A tryptophan on a helix is the landmark of this site: a broad, flat, greasy ring that can also form a hydrogen bond at its edge. It belongs to a winged helix-turn-helix domain from an unclassified Candidatus Omnitrophota bacterium, a fold best known for binding DNA. The binder is an antibody Fv with two chains, VH and VL. Every structure and every verdict on binding below is computed from models, not measured in a laboratory.

Target: MITEIGIVSGEIWHYLEQHKTCSLTELVEGTDKSRNVVLMALGWLSREGHVILEDRENDYKITLRF

Starting design: VH: EVQLLESGGGLVQPGGSLRLSCAASGFTVSNFDMSWVRQAPGKGLEWVSAIMSFLGSIYYADSVKGRFTISRDNSKNTLYLQMNSLRDEDTAVYYCAKGISYTTDDLRADWGQGTLVTVSS VL: DIQMTQSPSSLSASVGDRVTITCQASQDIDIFLNWYQQRPGKAPKLLIFEADNLATGVPSRFSGSGSGTDFTFTISSLQPEDIATYYCQQTWNMPMTFGQGTKLEIK

Predicted structure:
């Protein structure tokens, strides 16, 4: 689980490097990873300051923070 | 206490090479985004290169791409800029900068005092 | 590259004056804009990050606002030690370009 979260975090970062901002739905589809693992990786990336998460009704807006 | 100390600047002829160093203390270089920013005499700031804390991703300004290489040595807690094929327009004070720590109560970016590179015939 | 244009390029003001500097991005950069102060002969110092957040230890007379393409930096009551050149920088895309600078002098 922890190794998988680290790998998925890297894939999320590369996706956002190209797209800058996206919805959680777009991110799950774009990375082709489990929604639960994507959410856990986003939690870790957000805690480390690498992304900004904004609550959007039934989804999230995710933005890369350089 | 965070400190950044640049060194390695000097006078060099066009086509020459220099290696700049930025010795860091008070923090671990690999834990932060690190960058080089330059300022030609009497001019504004120009972003040159960065190495990101996450994944170590590296970026360059187009004006230096292919000629400059950013790197870090974690055992020496030091950031480097290898500058090859130097040109007159590379003459500047080169600053080392530490990115903001978003995970602490101390929301600062820190800069060194700079090292002068002069490229002249 | 994203171009950052500051206005004015220079200004003079009296101690106690309210000073406003603007920065315009060539494309939408959301809130990803920093403001720096560079005193003569010194390294730049971060004052404001992500448009309106005061960096640690920066006096409250400094503030920022804006989003998208238009950003404003304000000194509410100019002090003698505020003589400097001020730069904006976008952090939305690489390269993280700076504005050309605004030189602030005391009358």
């Amino acid at each position: 689980m922890i190794t998988e979260i680290g790998i998925v975090s890297g894939e999320i970062w590369h996706y956002l490097e190209q797209h800058k901002t996206c919805s959680l739905t777009e991110l799950v589809e774009g990375t082709d990873k489990s929604r639960n693992v994507v959410l856990m990786a986003l939690g870790w990336l957000s805690r480390e300051g690498h992304v900004i998460l904004e609550d959007r009704e039934n989804d999230y807006k995710i933005t890369l923070r350089f | 206490e965070v400190q950044l100390l640049e060194s390695g600047g000097g006078l060099v002829q066009p086509g020459g090479s220099l290696r700049l160093s930025c010795a860091a203390s008070g923090f671990t270089v690999s834990n932060f985004d690190m960058s080089w920013v330059r300022q030609a005499p009497g001019k504004g700031l120009e972003w040159v290169s960065a190495i990101m804390s996450f994944l170590g991703s590296i970026y360059y300004a187009d004006s230096v791409k292919g000629r400059f290489t950013i790197s870090r040595d974690n055992s020496k807690n030091t950031l480097y800029l290898q500058m090859n094929s130097l040109r007159d327009e590379d003459t500047a004070v080169y600053y080392c900068a530490k990115g903001i720590s978003y995970t602490t109560d101390d929301l600062r970016a820190d800069w060194g005092q700079g090292t002068l590179v002069t490229v002249s015939s | 590259d994203i171009q950052m244009t500051q206005s004015p390029s220079s200004l003079s003001a009296s101690v106690g004056d309210r000073v406003t500097i603007t920065c315009q991005a060539s494309q939408d950069i959301d809130i990803f804009l920093n403001w720096y102060q560079q005193r003569p002969g010194k390294a730049p110092k971060l004052l404001i990050f992500e448009a309106d957040n005061l960096a640690t230890g920066v006096p409250s007379r400094f503030s920022g606002s804006g989003s998208g393409t238009d950003f404003t930096f304000t000194i509410s009551s100019l002090q003698p030690e505020d003589i400097a050149t001020y730069y904006c920088q976008q952090t939305w895309n690489m390269p993280m370009t700076f504005g050309q600078g605004t030189k602030l002098e005391i009358k």

Residues are numbered sequentially along each chain. The landmark is target W13. In the starting model, VH M52, F54 and L55, all in CDR-H2, lie against it, and F54 also reaches S9, G10, L45 and H50. Nearby, VH Y59 hydrogen-bonds to target E17, while Y102 and T103 in CDR-H3 meet R65 and R47/E48. VL covers the other side. D30 and E50 form salt bridges with target K61 and R65, F32 rests on I52, T63 and R65, W92 and N93 contact K20, and M94 and M96 cover F66.

Each round tests one or two edits on the current lead, which changes only when a variant is predicted to bind better.

## Round 1: VH V29→I and VL W92→F

VH V29→I with VL W92→F in the binder: likely on par with the current lead, which stays as it is. V29, in CDR-H1, has no steady target contact, and neither does I29. In CDR-L3, W92 lies against target K20 and T63. F92 keeps K20, adding a hydrogen bond from its own backbone, but loses T63, and neighboring N93 loses its hydrogen bond to K20. The gains and losses plausibly offset each other, since phenylalanine is still aromatic, only smaller.

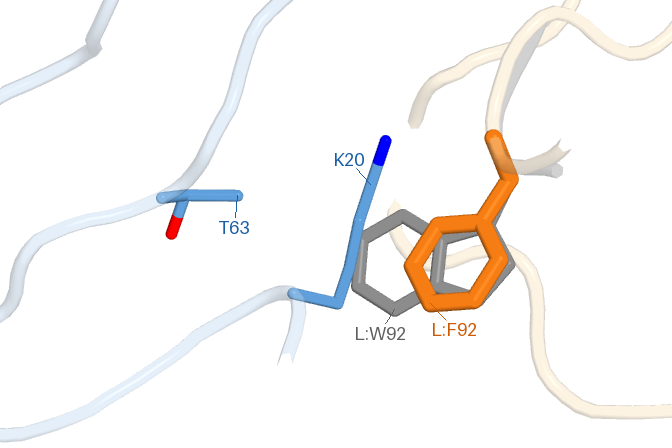
VL W92→F near target K20 and T63, with the old side chain in gray, the new one in orange and the target's residues in blue. These views use one predicted model apiece and draw its polar contacts as dashes; the text goes by what most predictions agree on, which may be fewer bonds.

## Round 2: VH F54→Y and VL D30→E

For the VH F54→Y and VL D30→E variant, the interface with the target is predicted to bind better, and both edits enter the current lead. Y54 keeps all of F54's neighbors, adds W44, and its side chain hydrogen-bonds to the backbone of G10. In CDR-L1, E30 keeps the salt bridge to target K61, though it also sits near the like-charged E54. A likely reason is that tyrosine adds a polar group to an aromatic ring that already fits, but the paired test cannot separate the two edits.

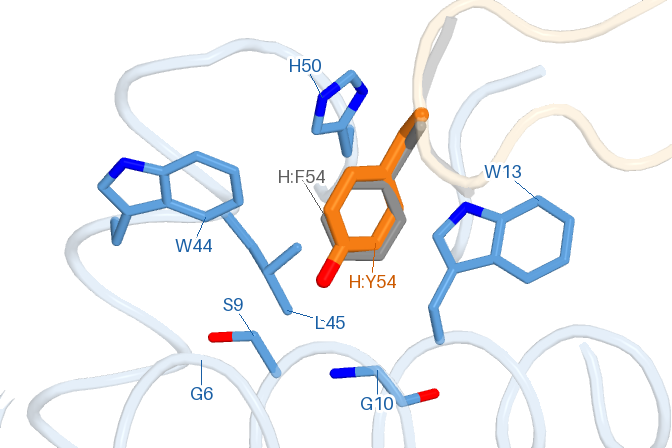
VH F54→Y among target G6, S9, G10, W13, W44, L45 and H50.

## Round 3: VL I31→F

VL I31→F is evaluated for its effect on binding to the target, and the predicted call is neutral. The current lead keeps I31. This CDR-L1 residue has no steady contact, whereas F31 reaches target I52. Elsewhere, the K20 hydrogen bond passes from N93 to the backbone of W92. One extra greasy contact apparently adds little here.

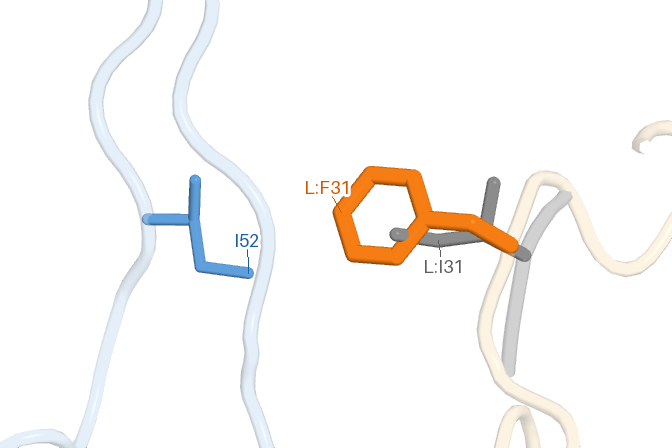
VL I31→F beside target I52.

## Round 4: VH D33→Y

VH D33→Y in the binder: likely a poorer binder than the current lead, so D33 stays. In CDR-H1, D33 only grazes target F66, and the much larger Y33 does no more. M52 gains contact with W13, but VL F32 loses R65. The added bulk may disturb its surroundings without earning a contact of its own.

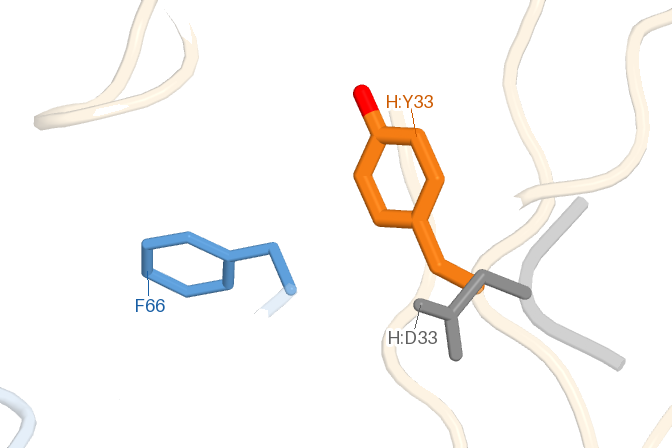
VH D33→Y near target F66.

## Round 5: VH Y54→I and VL E30→Y

For the VH Y54→I and VL E30→Y variant, the interface with the target is predicted to bind far worse, and neither edit is kept. I54 still touches W13, L45 and H50 and adds R47, but gives up S9, G10, W44 and the hydrogen bond. Y30 makes no steady contact, so the salt bridge to K61 is gone. Other VH residues, D33, S57 and S101, gain hydrogen bonds to H50, W13 and E48, while L55, Y59 and Y102 lose packing. Isoleucine has neither a ring nor a polar group, and tyrosine carries no charge to pair with lysine; either loss could contribute.

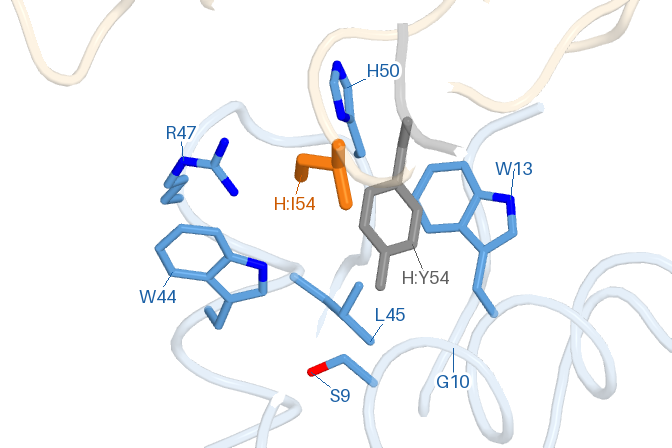
VH Y54→I among target S9, G10, W13, W44, L45, R47 and H50.

## Round 6: VL F32→V

VL F32→V is evaluated for its effect on binding to the target, and the predicted call is strongly unfavorable. F32 remains in the current lead. Its ring rests on target I52, T63 and R65; V32 is placed too uncertainly in the model for its contacts to be read. Valine is smaller and has no aromatic face, so it probably cannot cover the same patch. With only one edit made, the loss belongs to this position.

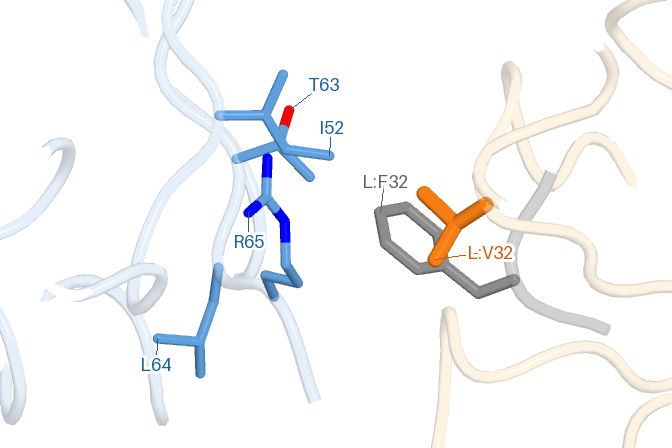
VL F32→V near target I52, T63, L64 and R65.

## Round 7: VH D33→N and VH S53→N

VH D33→N with VH S53→N in the binder: likely a better binder than the current lead, and both edits are carried forward. N33 grazes target F66 just as D33 did, and N53, in CDR-H2, brushes H50 much as S53 did. The first edit removes a negative charge and the second adds a larger polar side chain, but the listed contacts don't explain the gain, nor can it be assigned to one edit.

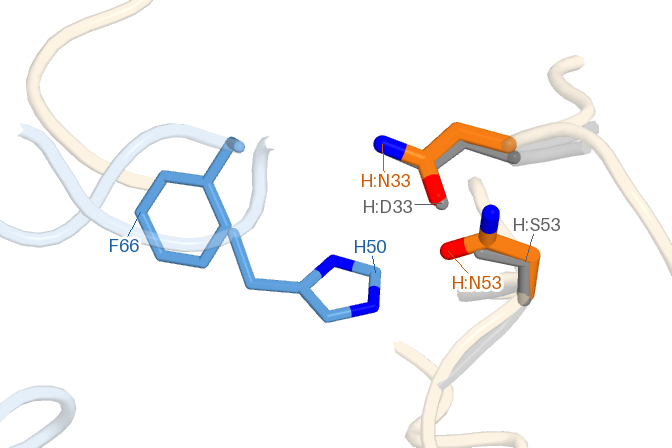
VH D33→N and S53→N near target H50 and F66.

## Round 8: VH Y54→F and VH S57→P

For the VH Y54→F and VH S57→P variant, the interface with the target is predicted to bind worse, so Y54 and S57 stay. In the current lead, the Y54 side chain hydrogen-bonds to the backbone of both S9 and G10. F54 loses those bonds along with S9, W13 and H50, keeping W44 and L45 and adding E48. P57 still touches W13, as S57 does. New hydrogen bonds from N53, Y59 and T103 to H50, W13 and R47 don't rescue the prediction. The missing polar group on F54 is a plausible cause, though P57 may share the blame.

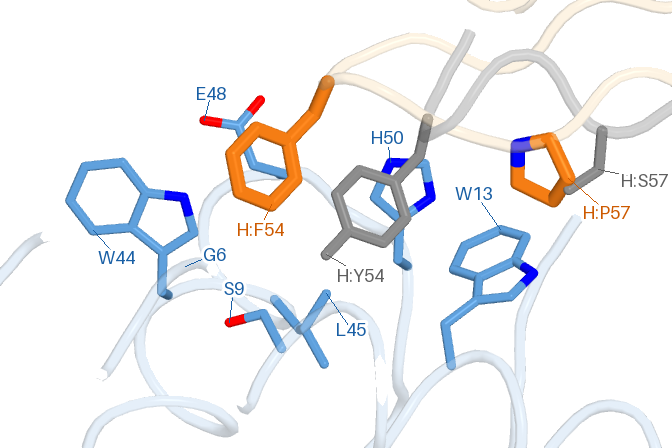
VH Y54→F and S57→P among target G6, S9, W13, W44, L45, E48 and H50.

## Round 9: VH N33→R and VH Y54→L

VH N33→R with VH Y54→L is evaluated for its effect on binding to the target, and the predicted call is unfavorable. The current lead is unchanged. R33 gains real contact with F66, including a hydrogen bond from its side chain to the F66 backbone, and M52 reaches F66 too. L54 holds W13, L45 and H50 but loses S9, W44 and both hydrogen bonds. Leucine's greasy side chain can't replace tyrosine's polar contacts, which may outweigh what R33 gains.

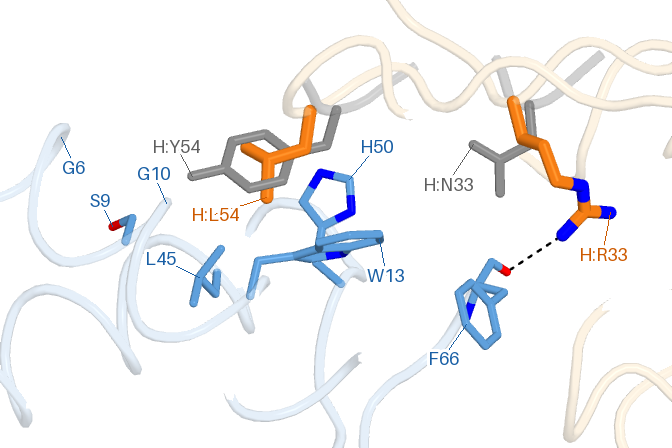
VH Y54→L and N33→R among target G6, S9, G10, W13, L45, H50 and F66.

## Round 10: VH Y54→R and VH L55→P

VH Y54→R with VH L55→P in the binder: likely a much poorer binder than the current lead, which keeps Y54 and L55. R54 forms a salt bridge with target E48 and a backbone hydrogen bond to H50, but abandons S9, W13, W44 and L45. P55 keeps W13 and gains G10 while losing H14. A new charge pair seems a poor trade for an aromatic ring in this largely greasy pocket, although the proline may also do harm.

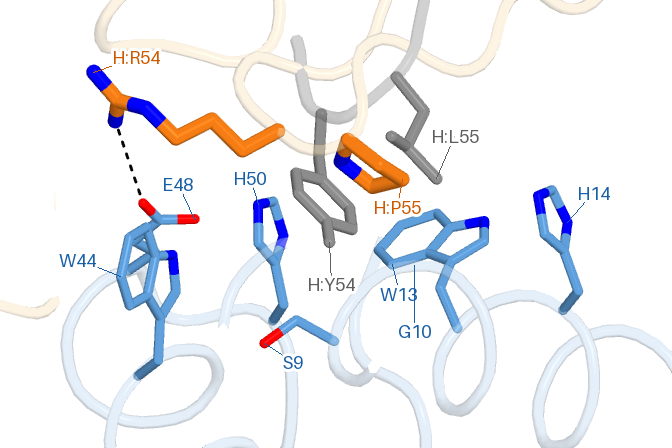
VH Y54→R and L55→P among target S9, G10, W13, H14, W44, E48 and H50.

## Round 11: VH Y54→H and VH Y59→K

For the VH Y54→H and VH Y59→K variant, the interface with the target is predicted to bind far worse, and the current lead stands. The whole binding pose shifts. H54 and K59 both end up without steady contacts, so the hydrogen bonds to S9, G10 and E17 vanish. L55 loses H14, and VL F32 and W92 lose R65 and T63. Lysine's charge is opposite to that of E17, yet the model shows no pairing. Losing two tyrosine anchors together may explain the drop, but their shares are unknown.

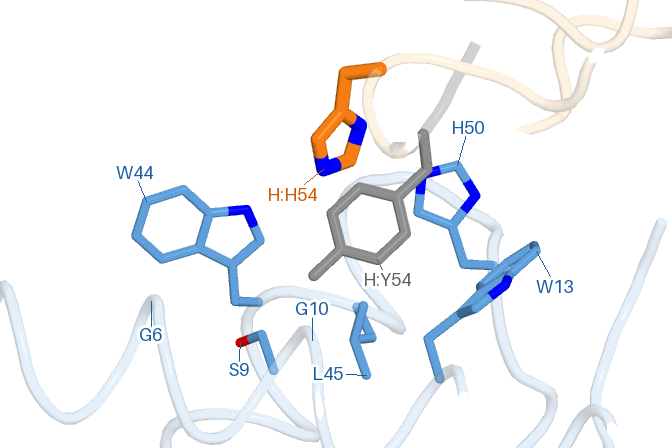
VH Y54→H among target G6, S9, G10, W13, W44, L45 and H50.

## Round 12: VH S57→N and VL E50→Y

VH S57→N with VL E50→Y is evaluated for its effect on binding to the target, and the predicted call is strongly unfavorable. Both original residues stay. N57 touches W13 as S57 does. In CDR-L2, Y50 gains I52 and still hydrogen-bonds to R65, but the salt bridge is gone, and F32 loses R65. An uncharged ring is probably a weak substitute for a negative charge facing arginine, though N57 isn't cleared.

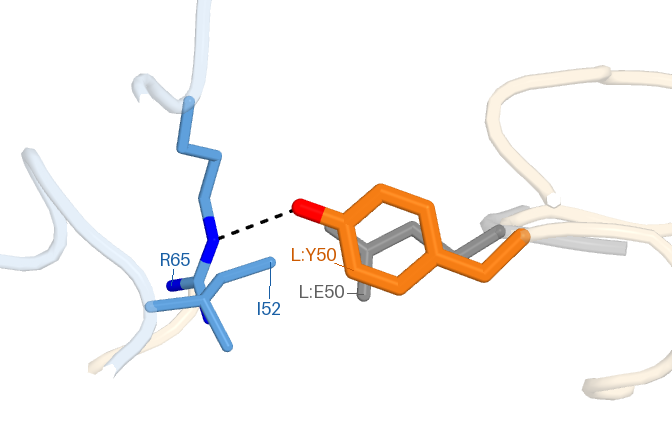
VL E50→Y near target I52 and R65.

## Round 13: VH L55→Y and VL M94→A

VH L55→Y with VL M94→A in the binder: likely a poorer binder than the current lead, which keeps L55 and M94. Y55 takes over much of the neighboring tyrosine's territory, touching S9, G10, W13, L45 and H50 and hydrogen-bonding to W44. In turn, Y54 loses S9, W13 and its bond to G10. In CDR-L3, A94 is too short to keep M94's contact with F66. Crowding by a second large ring is one possible cause and the lost methionine contact another.

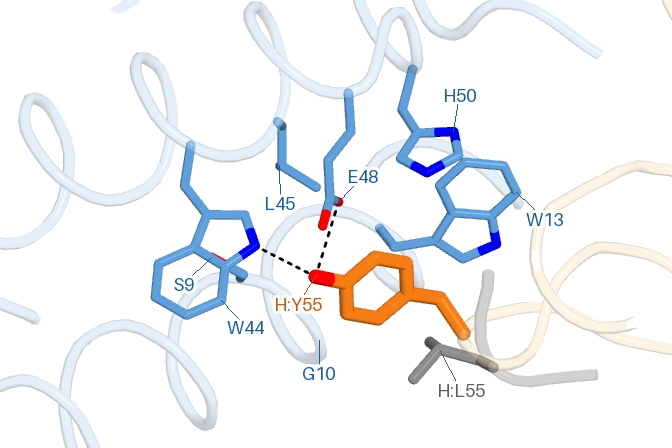
VH L55→Y among target S9, G10, W13, W44, L45, E48 and H50.

## Round 14: VH N31→D and VH D105→E

For the VH N31→D and VH D105→E variant, the interface with the target is predicted to bind no differently, and neither edit is adopted. Position 31 is in CDR-H1 and 105 in CDR-H3; neither has a steady target contact before or after. With nothing nearby to pair with, the charge added at 31 and the longer acid at 105 plausibly have little to act on.

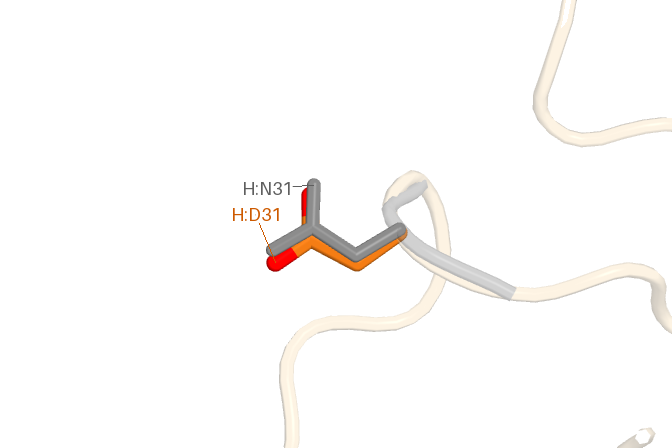
VH N31→D, with no target residue close enough to be drawn.

## Round 15: VH Y59→V and VL E50→M

VH Y59→V with VL E50→M is evaluated for its effect on binding to the target, and the predicted call is strongly unfavorable. Y59 and E50 stay. They supply a hydrogen bond to E17 and a salt bridge to R65. V59 and M50 are both modeled too uncertainly to read their contacts, but neither side chain can replace those polar interactions, which probably contributes to the loss.

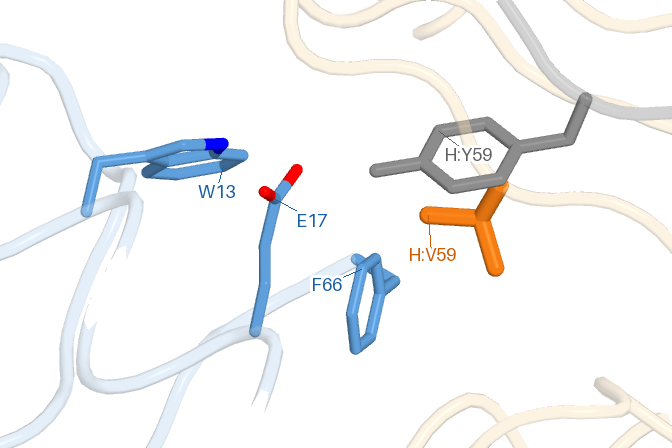
VH Y59→V near target W13, E17 and F66.

## Round 16: VH T103→A

VH T103→A in the binder: likely a better binder than the current lead, and A103 is carried forward. T103, in CDR-H3, touches target R47 and E48. A103 stays against E48 and hydrogen-bonds to R47 through its own backbone. Perhaps a small side chain suits this spot because the backbone can do the polar work.

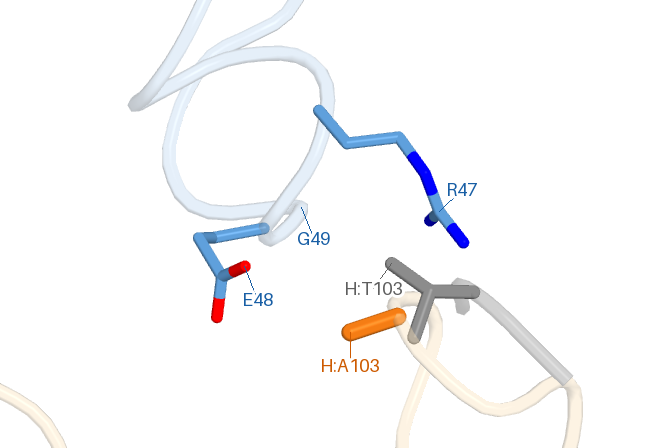
VH T103→A near target R47, E48 and G49.

## Round 17: VH A109→G

For the VH A109→G variant, the interface with the target is predicted to bind no differently, so A109 stays. This CDR-H3 residue has no steady target contact in either form, which fits the neutral prediction.

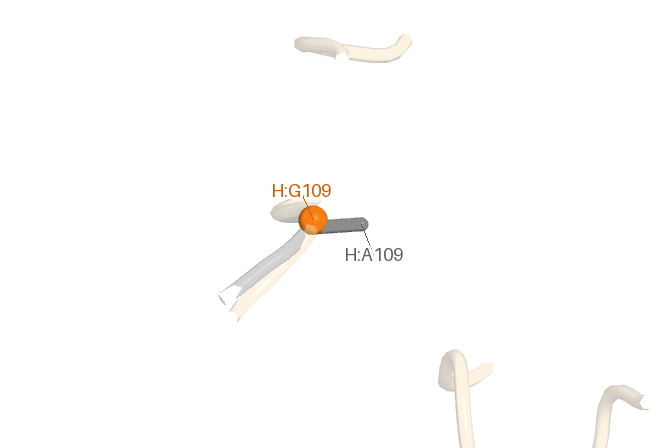
VH A109→G, with no target residue close enough to be drawn.

## What this target wants

The best design overall is the lead from round 16, carrying VH D33→N, S53→N, F54→Y and T103→A, with VL D30→E. It is predicted to bind far better than the starting design, with moderate confidence in its modeled interface.

Final design: VH: EVQLLESGGGLVQPGGSLRLSCAASGFTVSNFNMSWVRQAPGKGLEWVSAIMNYLGSIYYADSVKGRFTISRDNSKNTLYLQMNSLRDEDTAVYYCAKGISYATDDLRADWGQGTLVTVSS VL: DIQMTQSPSSLSASVGDRVTITCQASQDIEIFLNWYQQRPGKAPKLLIFEADNLATGVPSRFSGSGSGTDFTFTISSLQPEDIATYYCQQTWNMPMTFGQGTKLEIK

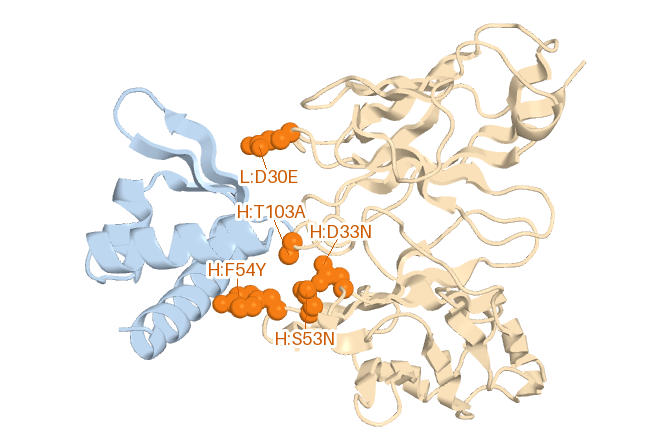
The whole final complex, with the target in pale blue, the binder in pale orange and the side chains that differ from the start as orange spheres.

The predictions favor a tyrosine at VH 54, where an aromatic ring meets W13, W44 and L45 while its polar end reaches the backbone of S9 and G10. Phenylalanine, isoleucine, leucine, arginine and histidine all fare worse there, though always alongside a second edit. Next to it, L55 suits W13 and H14; proline and tyrosine both appear in losing pairs.

On VL, F32 is the clearest requirement, because valine alone brings a large predicted loss. Acids look best at 30 and 50, facing K61 and R65, and Y59 on VH looks valuable for E17. The evidence for these three comes from paired edits, as does the hint that M94 should keep covering F66.

Small changes can help too. Alanine at VH 103 is favored on its own, while asparagines at 33 and 53 are favored as a pair. At 33, tyrosine alone is unfavorable, and arginine loses alongside a change at 54, so bulk there looks risky. Edits at positions without steady target contact, such as VH 109, mostly change little.

The broader lesson is to avoid trading the tyrosine at 54 for a purely greasy or charged side chain, and to avoid removing the acids that face the target's basic residues. New contacts alone don't guarantee a better prediction; what they replace matters as much.